Client: This site on transthyretin offers a strand's backbone to hydrogen-bond with, amid largely greasy side chains. How does a minibinder satisfy both?

Target: MRFLCLLVLVASSSLLCRADDDHKSHESHEGGVKDSCPLMVKAIDSVQGKPAAGVKLSVMKKQDDASWKEVATGVTGKTGESHHLISDKDFTEGTYKVRFETQQYWTKTGITPFHEAAEVVFMAHGAGHKHYHIPMLLSPYFFATGAIVVDGKGH

Starting binder: GNIEITIERVSEDTIRLTAYLNDDDDREIYLQLELPEELFEKLTPDGDEYSIIERMIDKMKEVFENA

A model of the two together, with the target as the first chain:
């Protein structure tokens, strides 16, 4: 019962995919969603109850020969997010893996973690183009991650 | 909806618990929790992994739902 309290620390934060620059200079709206983050990550340090900043991550796509090809990399910022990992155009149907370098995160604080890294594997866009939220709940002794499929309707 | 849960040993002392469910309209949710076997046993007395999974899913949703 009281062990469940270790899993509950969530800091409130804004989860916005920021557009690069002001897109107003791209005056033509040629019928598409201009500003979207189809793959959003958010890392929380469960020990401090705050966003986990400085977590390195990579995004890989499974190839026809079952190997993994890196298609994006990032580092979480002060909000625990990494912006502009991959565009809608590049985020095509397939199986993806997101790897968070969690050992490096803990080691810089003097903590020896249980895991070397945290990974999640998911199949994207099997039923049409969607957006994906990848939470990463970090603890030195465990991690919880996943993929939450978000309705990708343009407005 | 029903939660599909898989529990597997992925290394000598590490348990991976995964869960998959369809929630609401078109929302698929995949959860992966990895932890030492000793901690897994403490968190799932009598094999009640559903409680842990449900709470973790709520937490994952909270990460993205709070502004």
């Amino acid at each position: 019962m009281r062990f469940l309290c270790l899993l509950v620390l969530v800091a409130s934060s804004s989860l916005l995919c920021r557009a690069d620059d002001d897109h107003k200079s791209h005056e033509s709206h040629e019928g598409g969603v201009k500003d979207s983050c189809p793959l959003m990550v958010k890392a929380i340090d469960s020990v401090q109850g705050k966003p986990a900043a400085g977590v390195k991550l990579s995004v890989m796509k499974k190839q026809d020969d079952a190997s993994w090809k890196e298609v994006a990399t990032g580092v979480t910022g002060k909000t625990g997010e990494s912006h502009h990992l991959i565009s809608d155009k590049d985020f095509t149907e397939g199986t993806y893996k997101v790897r968070f370098e969690t050992q490096q995160y803990w080691t810089k604080t003097g903590i020896t973690p249980f895991h070397e890294a945290a990974e999640v594997v998911f199949m994207a866009h099997g039923a049409g183009h969607k957006h994906y939220h990848i939470p990463m709940l970090l603890s030195p002794y465990f991690f919880a991650t996943g993929a939450i499929v978000v309705d990708g309707k343009g407005h | 909806g029903n939660i599909e849960i898989t529990i597997e040993r992925v290394s000598e002392d590490t348990i991976r618990l995964t869960a998959y469910l369809n929630d609401d309209d078109d929302r698929e949710i995949y959860l992966q929790l990895e932890l030492p076997e000793e901690l897994f046993e403490k968190l799932t007395p009598d094999g009640d992994e559903y409680s842990i999974i449900e709470r973790m899913i709520d937490k994952m949703k909270e990460v993205f739902e709070n502004a």

Consultant: The binder lays its third strand along target F143 to V149 and rests its second helix near target P135. All structures and binding changes here are computed, not measured. Each candidate is compared with the parent, the best design so far.

Client: In the binder, loop residue D13 grazes target F114, and helix residue E65 has no lasting contact. Where does D13K+E65L stand against the parent?

Consultant: Behind it in predicted binding. The placement is uncertain, so contacts cannot say why.

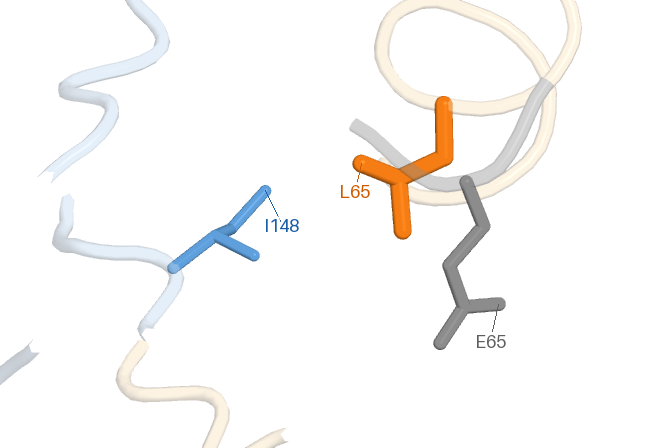
E65L near target I148; close-ups show old side chains gray, new ones orange and target residues blue. Here and below, any dashes link polar atoms that lie close in one sampled model; a bond that most other predictions lack is treated as absent in the text.

Client: D23 has no regular partner, while strand residue E34 touches and hydrogen-bonds with target H115 and F143. Which way does binding move with D23Y+E34D?

Consultant: Downward, as modelled. No reliable arrangement emerges, and neither mutation can be singled out.

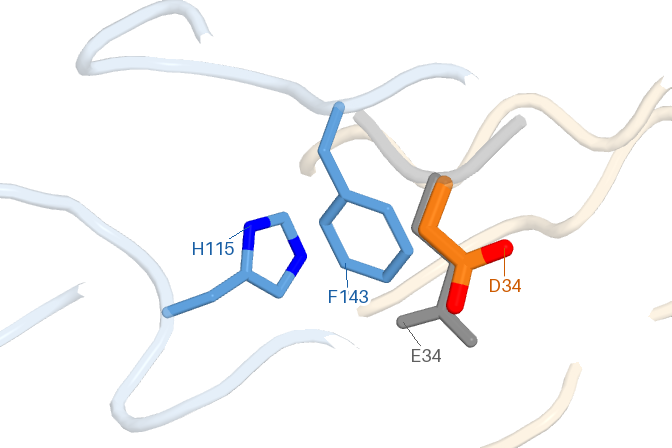
E34D with target H115 and F143.

Client: Y30 pairs with and touches target A147; helix residue F64 lies against target M40 to K42 and H133 to P135. Would Y30D+F64V be preferred?

Consultant: No, the parent is predicted to bind far better. The fit is unresolved, but losing two aromatic rings plausibly sacrifices buried surface.

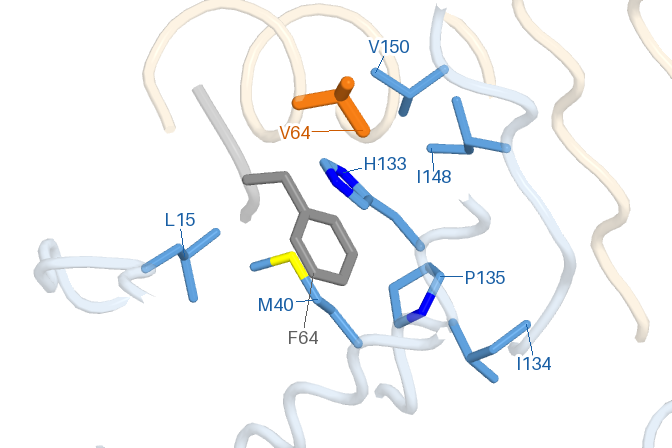
F64V overlaid on the parent's pose, with target residues including M40, I134 and P135.

Client: R27 leans on target I148, and E65 is free. Does R27P+E65D improve binding?

Consultant: No, computed binding is worse, with no dependable placement. Proline may distort the strand, and aspartate suits helices poorly.

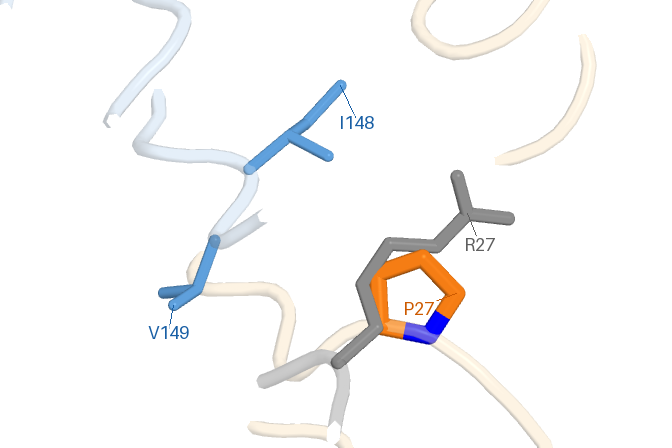
R27P with target I148 and V149.

Client: The binder's K42 and R55 sit on helices without persistent target contacts. Where does K42R+R55S stand?

Consultant: About level, by prediction. Neither replacement finds a partner, which may explain the tolerance, although R27 leaves target I148 and E34 stops resting on target H115.

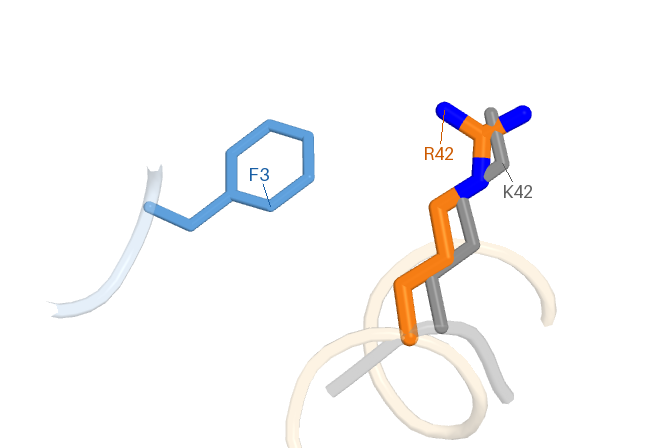
Binder K42R near target F3.

Client: L35 brushes target F114, H115, Y141 and F142, and F64 occupies its patch around target P135. Which way does L35W+F64Y move binding?

Consultant: Sharply downward in the prediction. The geometry is uncertain; tryptophan's bulk or tyrosine's added hydroxyl may be hard to accommodate.

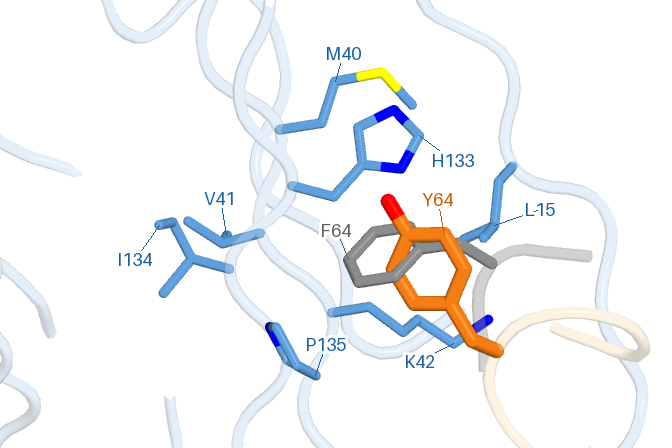
F64Y overlaid on the parent's pose, with target residues including M40, K42 and P135.

Client: L33 rests on target F142 and A144, beside E34 on target H115 and F143. Would L33F+E34A be preferred?

Consultant: No, modelled binding strongly favors the parent. No trustworthy complex appears, though a larger ring at 33 might crowd the paired strands.

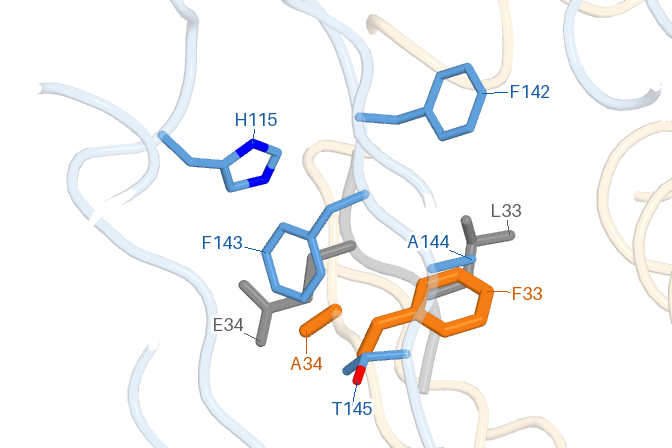
L33F+E34A overlaid on the parent's pose, with target H115 and F142 to T145.

Client: On the second helix, I52 has no stable target contact and K61 skims target I148. Does I52M+K61E help?

Consultant: No, expected binding falls. The placement is unclear, leaving the loss unexplained.

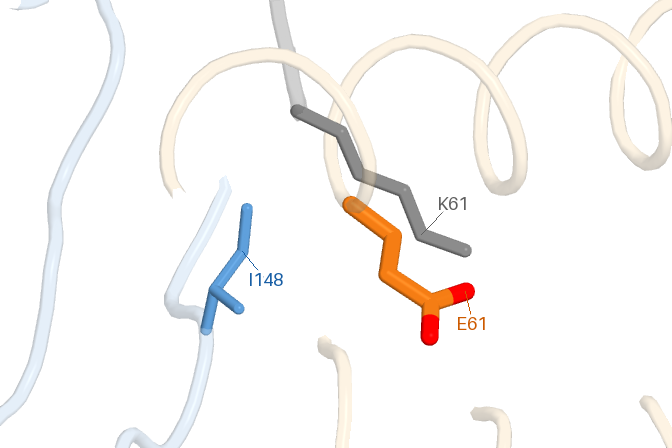
K61E with target I148.

Client: Further along, E62 is unengaged and N66 just reaches target S12 and S14. Where does E62N+N66S stand?

Consultant: Roughly even in computed binding. Neither new residue holds the target, suggesting both are peripheral. Binder M60 trades target G146 and I148 for L137 and A144, and V63 also reaches target L137.

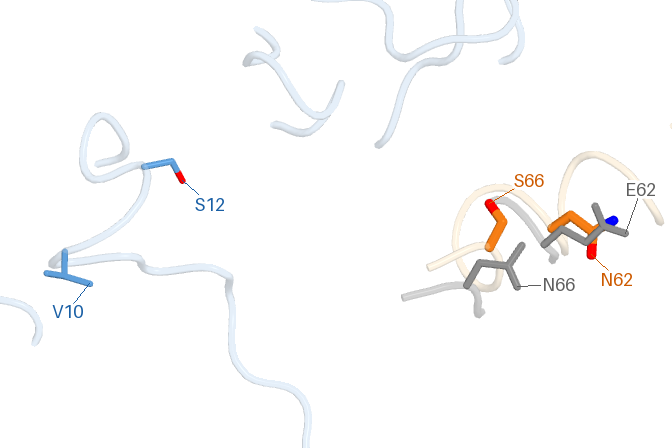
E62N+N66S with target V10 and S12.

Client: E28 pairs with and touches target V149, while F64 sits by target P135. Which way does E28I+F64W move binding?

Consultant: Downward, the prediction says, without a settled arrangement. Smaller, more polar and larger replacements for F64 all accompany losses, suggesting phenylalanine fits best, though each comes with another mutation.

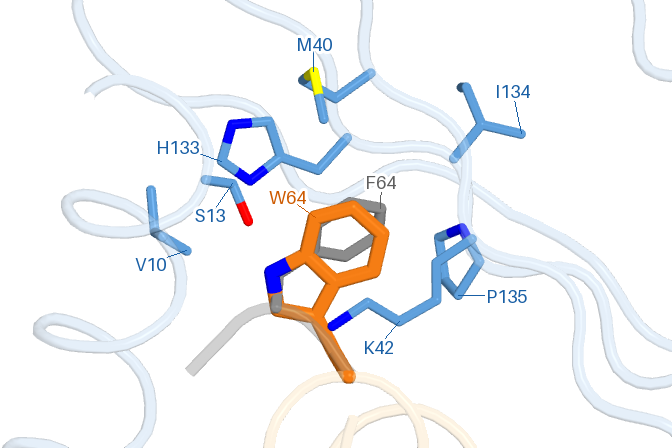
F64W with target residues including M40, K42 and P135.

Client: T14 touches target F114, and V63 meets target K42, I44 and P135. Would T14L+V63I be preferred?

Consultant: No; predicted binding is about equal. L14 adds target H115, I63 keeps the same neighbors, and Q32 gains target T145. Binder R27 and M60 lose target I148, perhaps cancelling the gains.

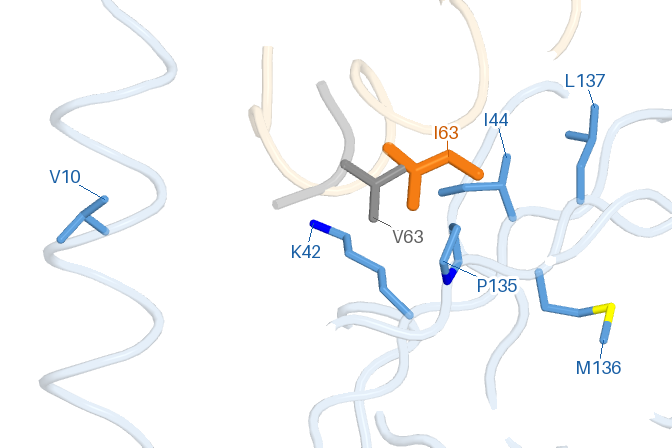
V63I with target residues including K42, I44 and P135.

Client: E28 and E34 make backbone bonds to target V149 and F143, respectively. Does E28P+E34L strengthen binding?

Consultant: No, it is modelled as much weaker, with no clear placement. Proline lacks the backbone NH used in strand pairing, a plausible cause, though L34 may contribute.

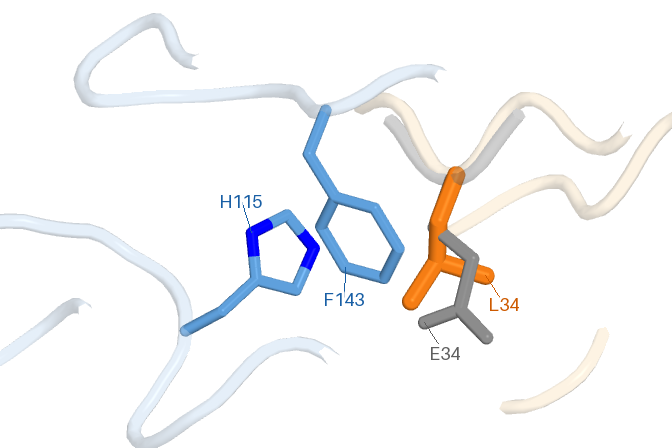
E34L with target H115 and F143.

Client: E34 holds target H115 and F143, and E65 is unattached. Where does E34D+E65L stand?

Consultant: Far ahead in predicted binding, so it becomes the parent. The binder shifts. D34 keeps its backbone bond and packing with target F143 but releases H115, which now hydrogen-bonds to binder T14. L65 settles on target I148, plausibly burying greasy surface that glutamate suits poorly. Both mutations appear in earlier losing pairs, so either their partners there are harmful or these two need each other.

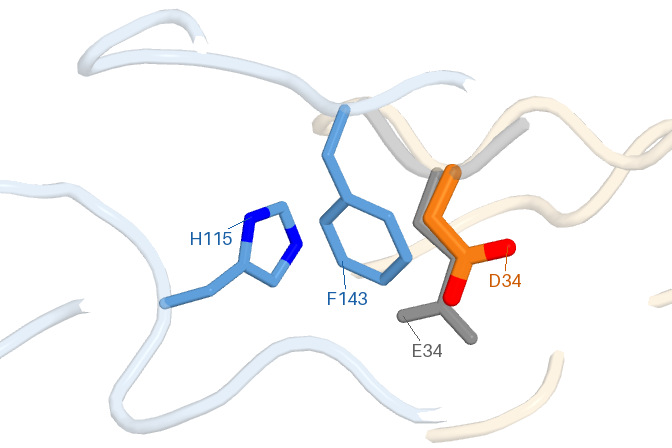
E34D with target H115 and F143.

Client: In this parent, D13 rests on target F114, and helix residue L43 has no lasting target contact. Which way does D13N+L43E move binding?

Consultant: Steeply downward, as computed. N13 only grazes target F114, E43 meets target F3, and Y30 trades target V120 and G146 for V149. Looser packing may be responsible, or a charge at 43 may unsettle the binder's fold.

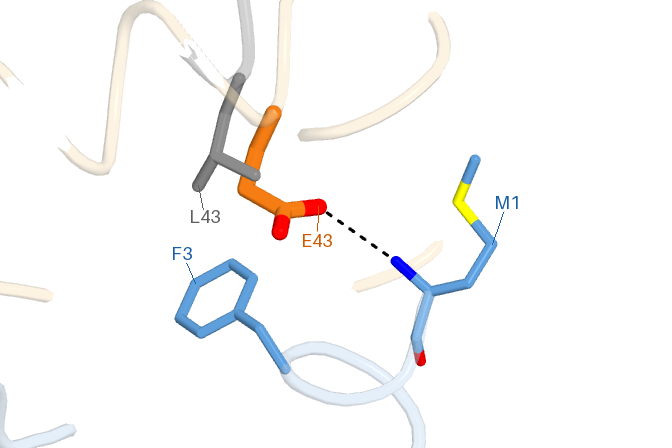
L43E with target M1 and F3.

Client: Q32 pairs with and touches target T145 and hydrogen-bonds to target E119's backbone; R55 is unengaged. Would Q32L+R55V be preferred?

Consultant: No, the parent is expected to bind much better. The complex is poorly defined, but leucine's side chain cannot hydrogen-bond. Since serine is tolerated at 55, suspicion leans toward Q32L, although valine could also weaken the helix.

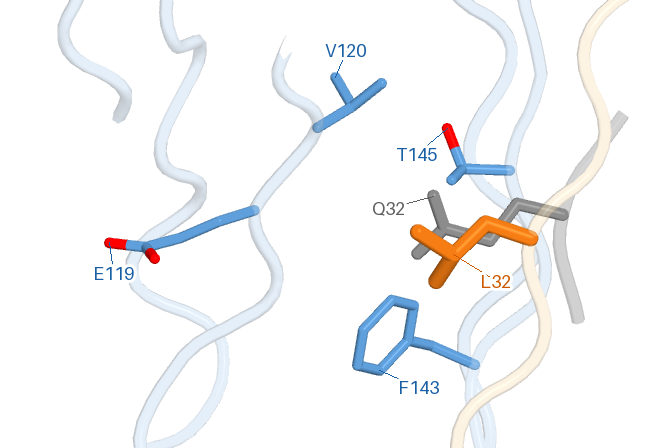
Q32L with target E119, V120, F143 and T145.

Client: Y30 lies against target V120, G146 and A147; helix residue E49 has no regular partner. Does Y30F+E49P improve binding?

Consultant: Yes, predicted binding rises, making this the parent. The binder shifts again. F30 stays on target V120 and G146 and retains only its backbone bond with A147, while P49 stays clear of the target. Dropping the hydroxyl may suit this nonpolar spot, or proline may stiffen the binder; their effects cannot be separated.

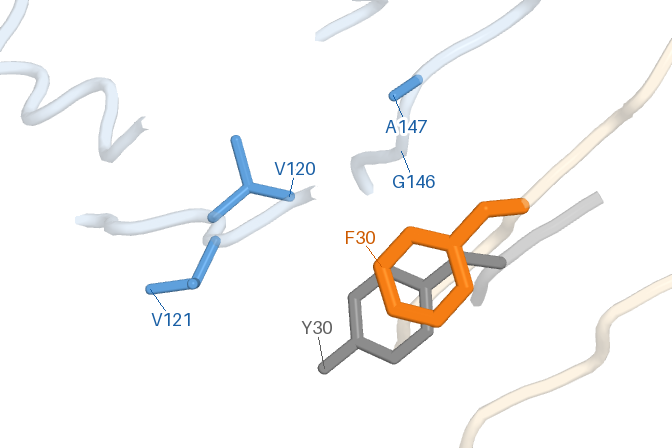
Y30F with target V120, V121, G146 and A147.

Client: Which design is best overall?

Consultant: The one carrying Y30F+E34D+E49P+E65L, predicted to bind far better than the start, with a confidently modelled interface.

Final binder: GNIEITIERVSEDTIRLTAYLNDDDDREIFLQLDLPEELFEKLTPDGDPYSIIERMIDKMKEVFLNA

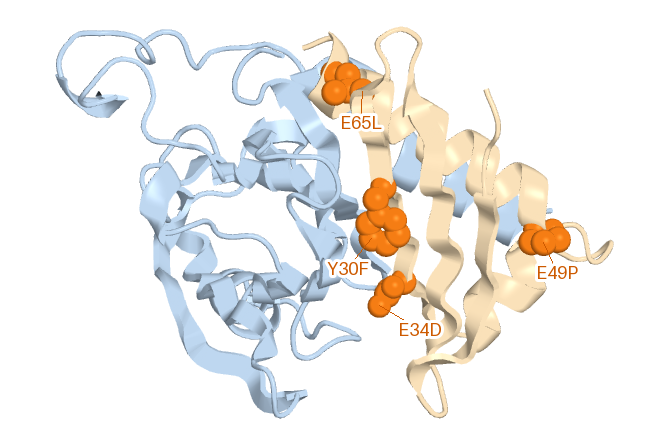
The final complex, with the target pale blue, the binder pale orange and mutated side chains as orange spheres.

Client: What does this target want from a binder?

Consultant: The predictions favor an unbroken strand, with binder positions 28, 30, 32 and 34 pairing with target V149, A147, T145 and F143. Along it, they favor phenylalanine at 30, leucine at 33 and aspartate at 34, the last alongside L65. Polar side chains suit specific partners: Q32 bonds to target E119's backbone, T14 to target H115, and E28 forms a salt bridge with target K130.

On the helix, they favor hydrophobic side chains: M60 and F64 over target P135 and L137, valine or isoleucine at 63 against target I44, and L65 on target I148. With the caveat that every mutation comes paired, they disfavor proline at 27 or 28, replacing F64 or Q32, extra bulk at 33 or 35, and acids at 30 or 43.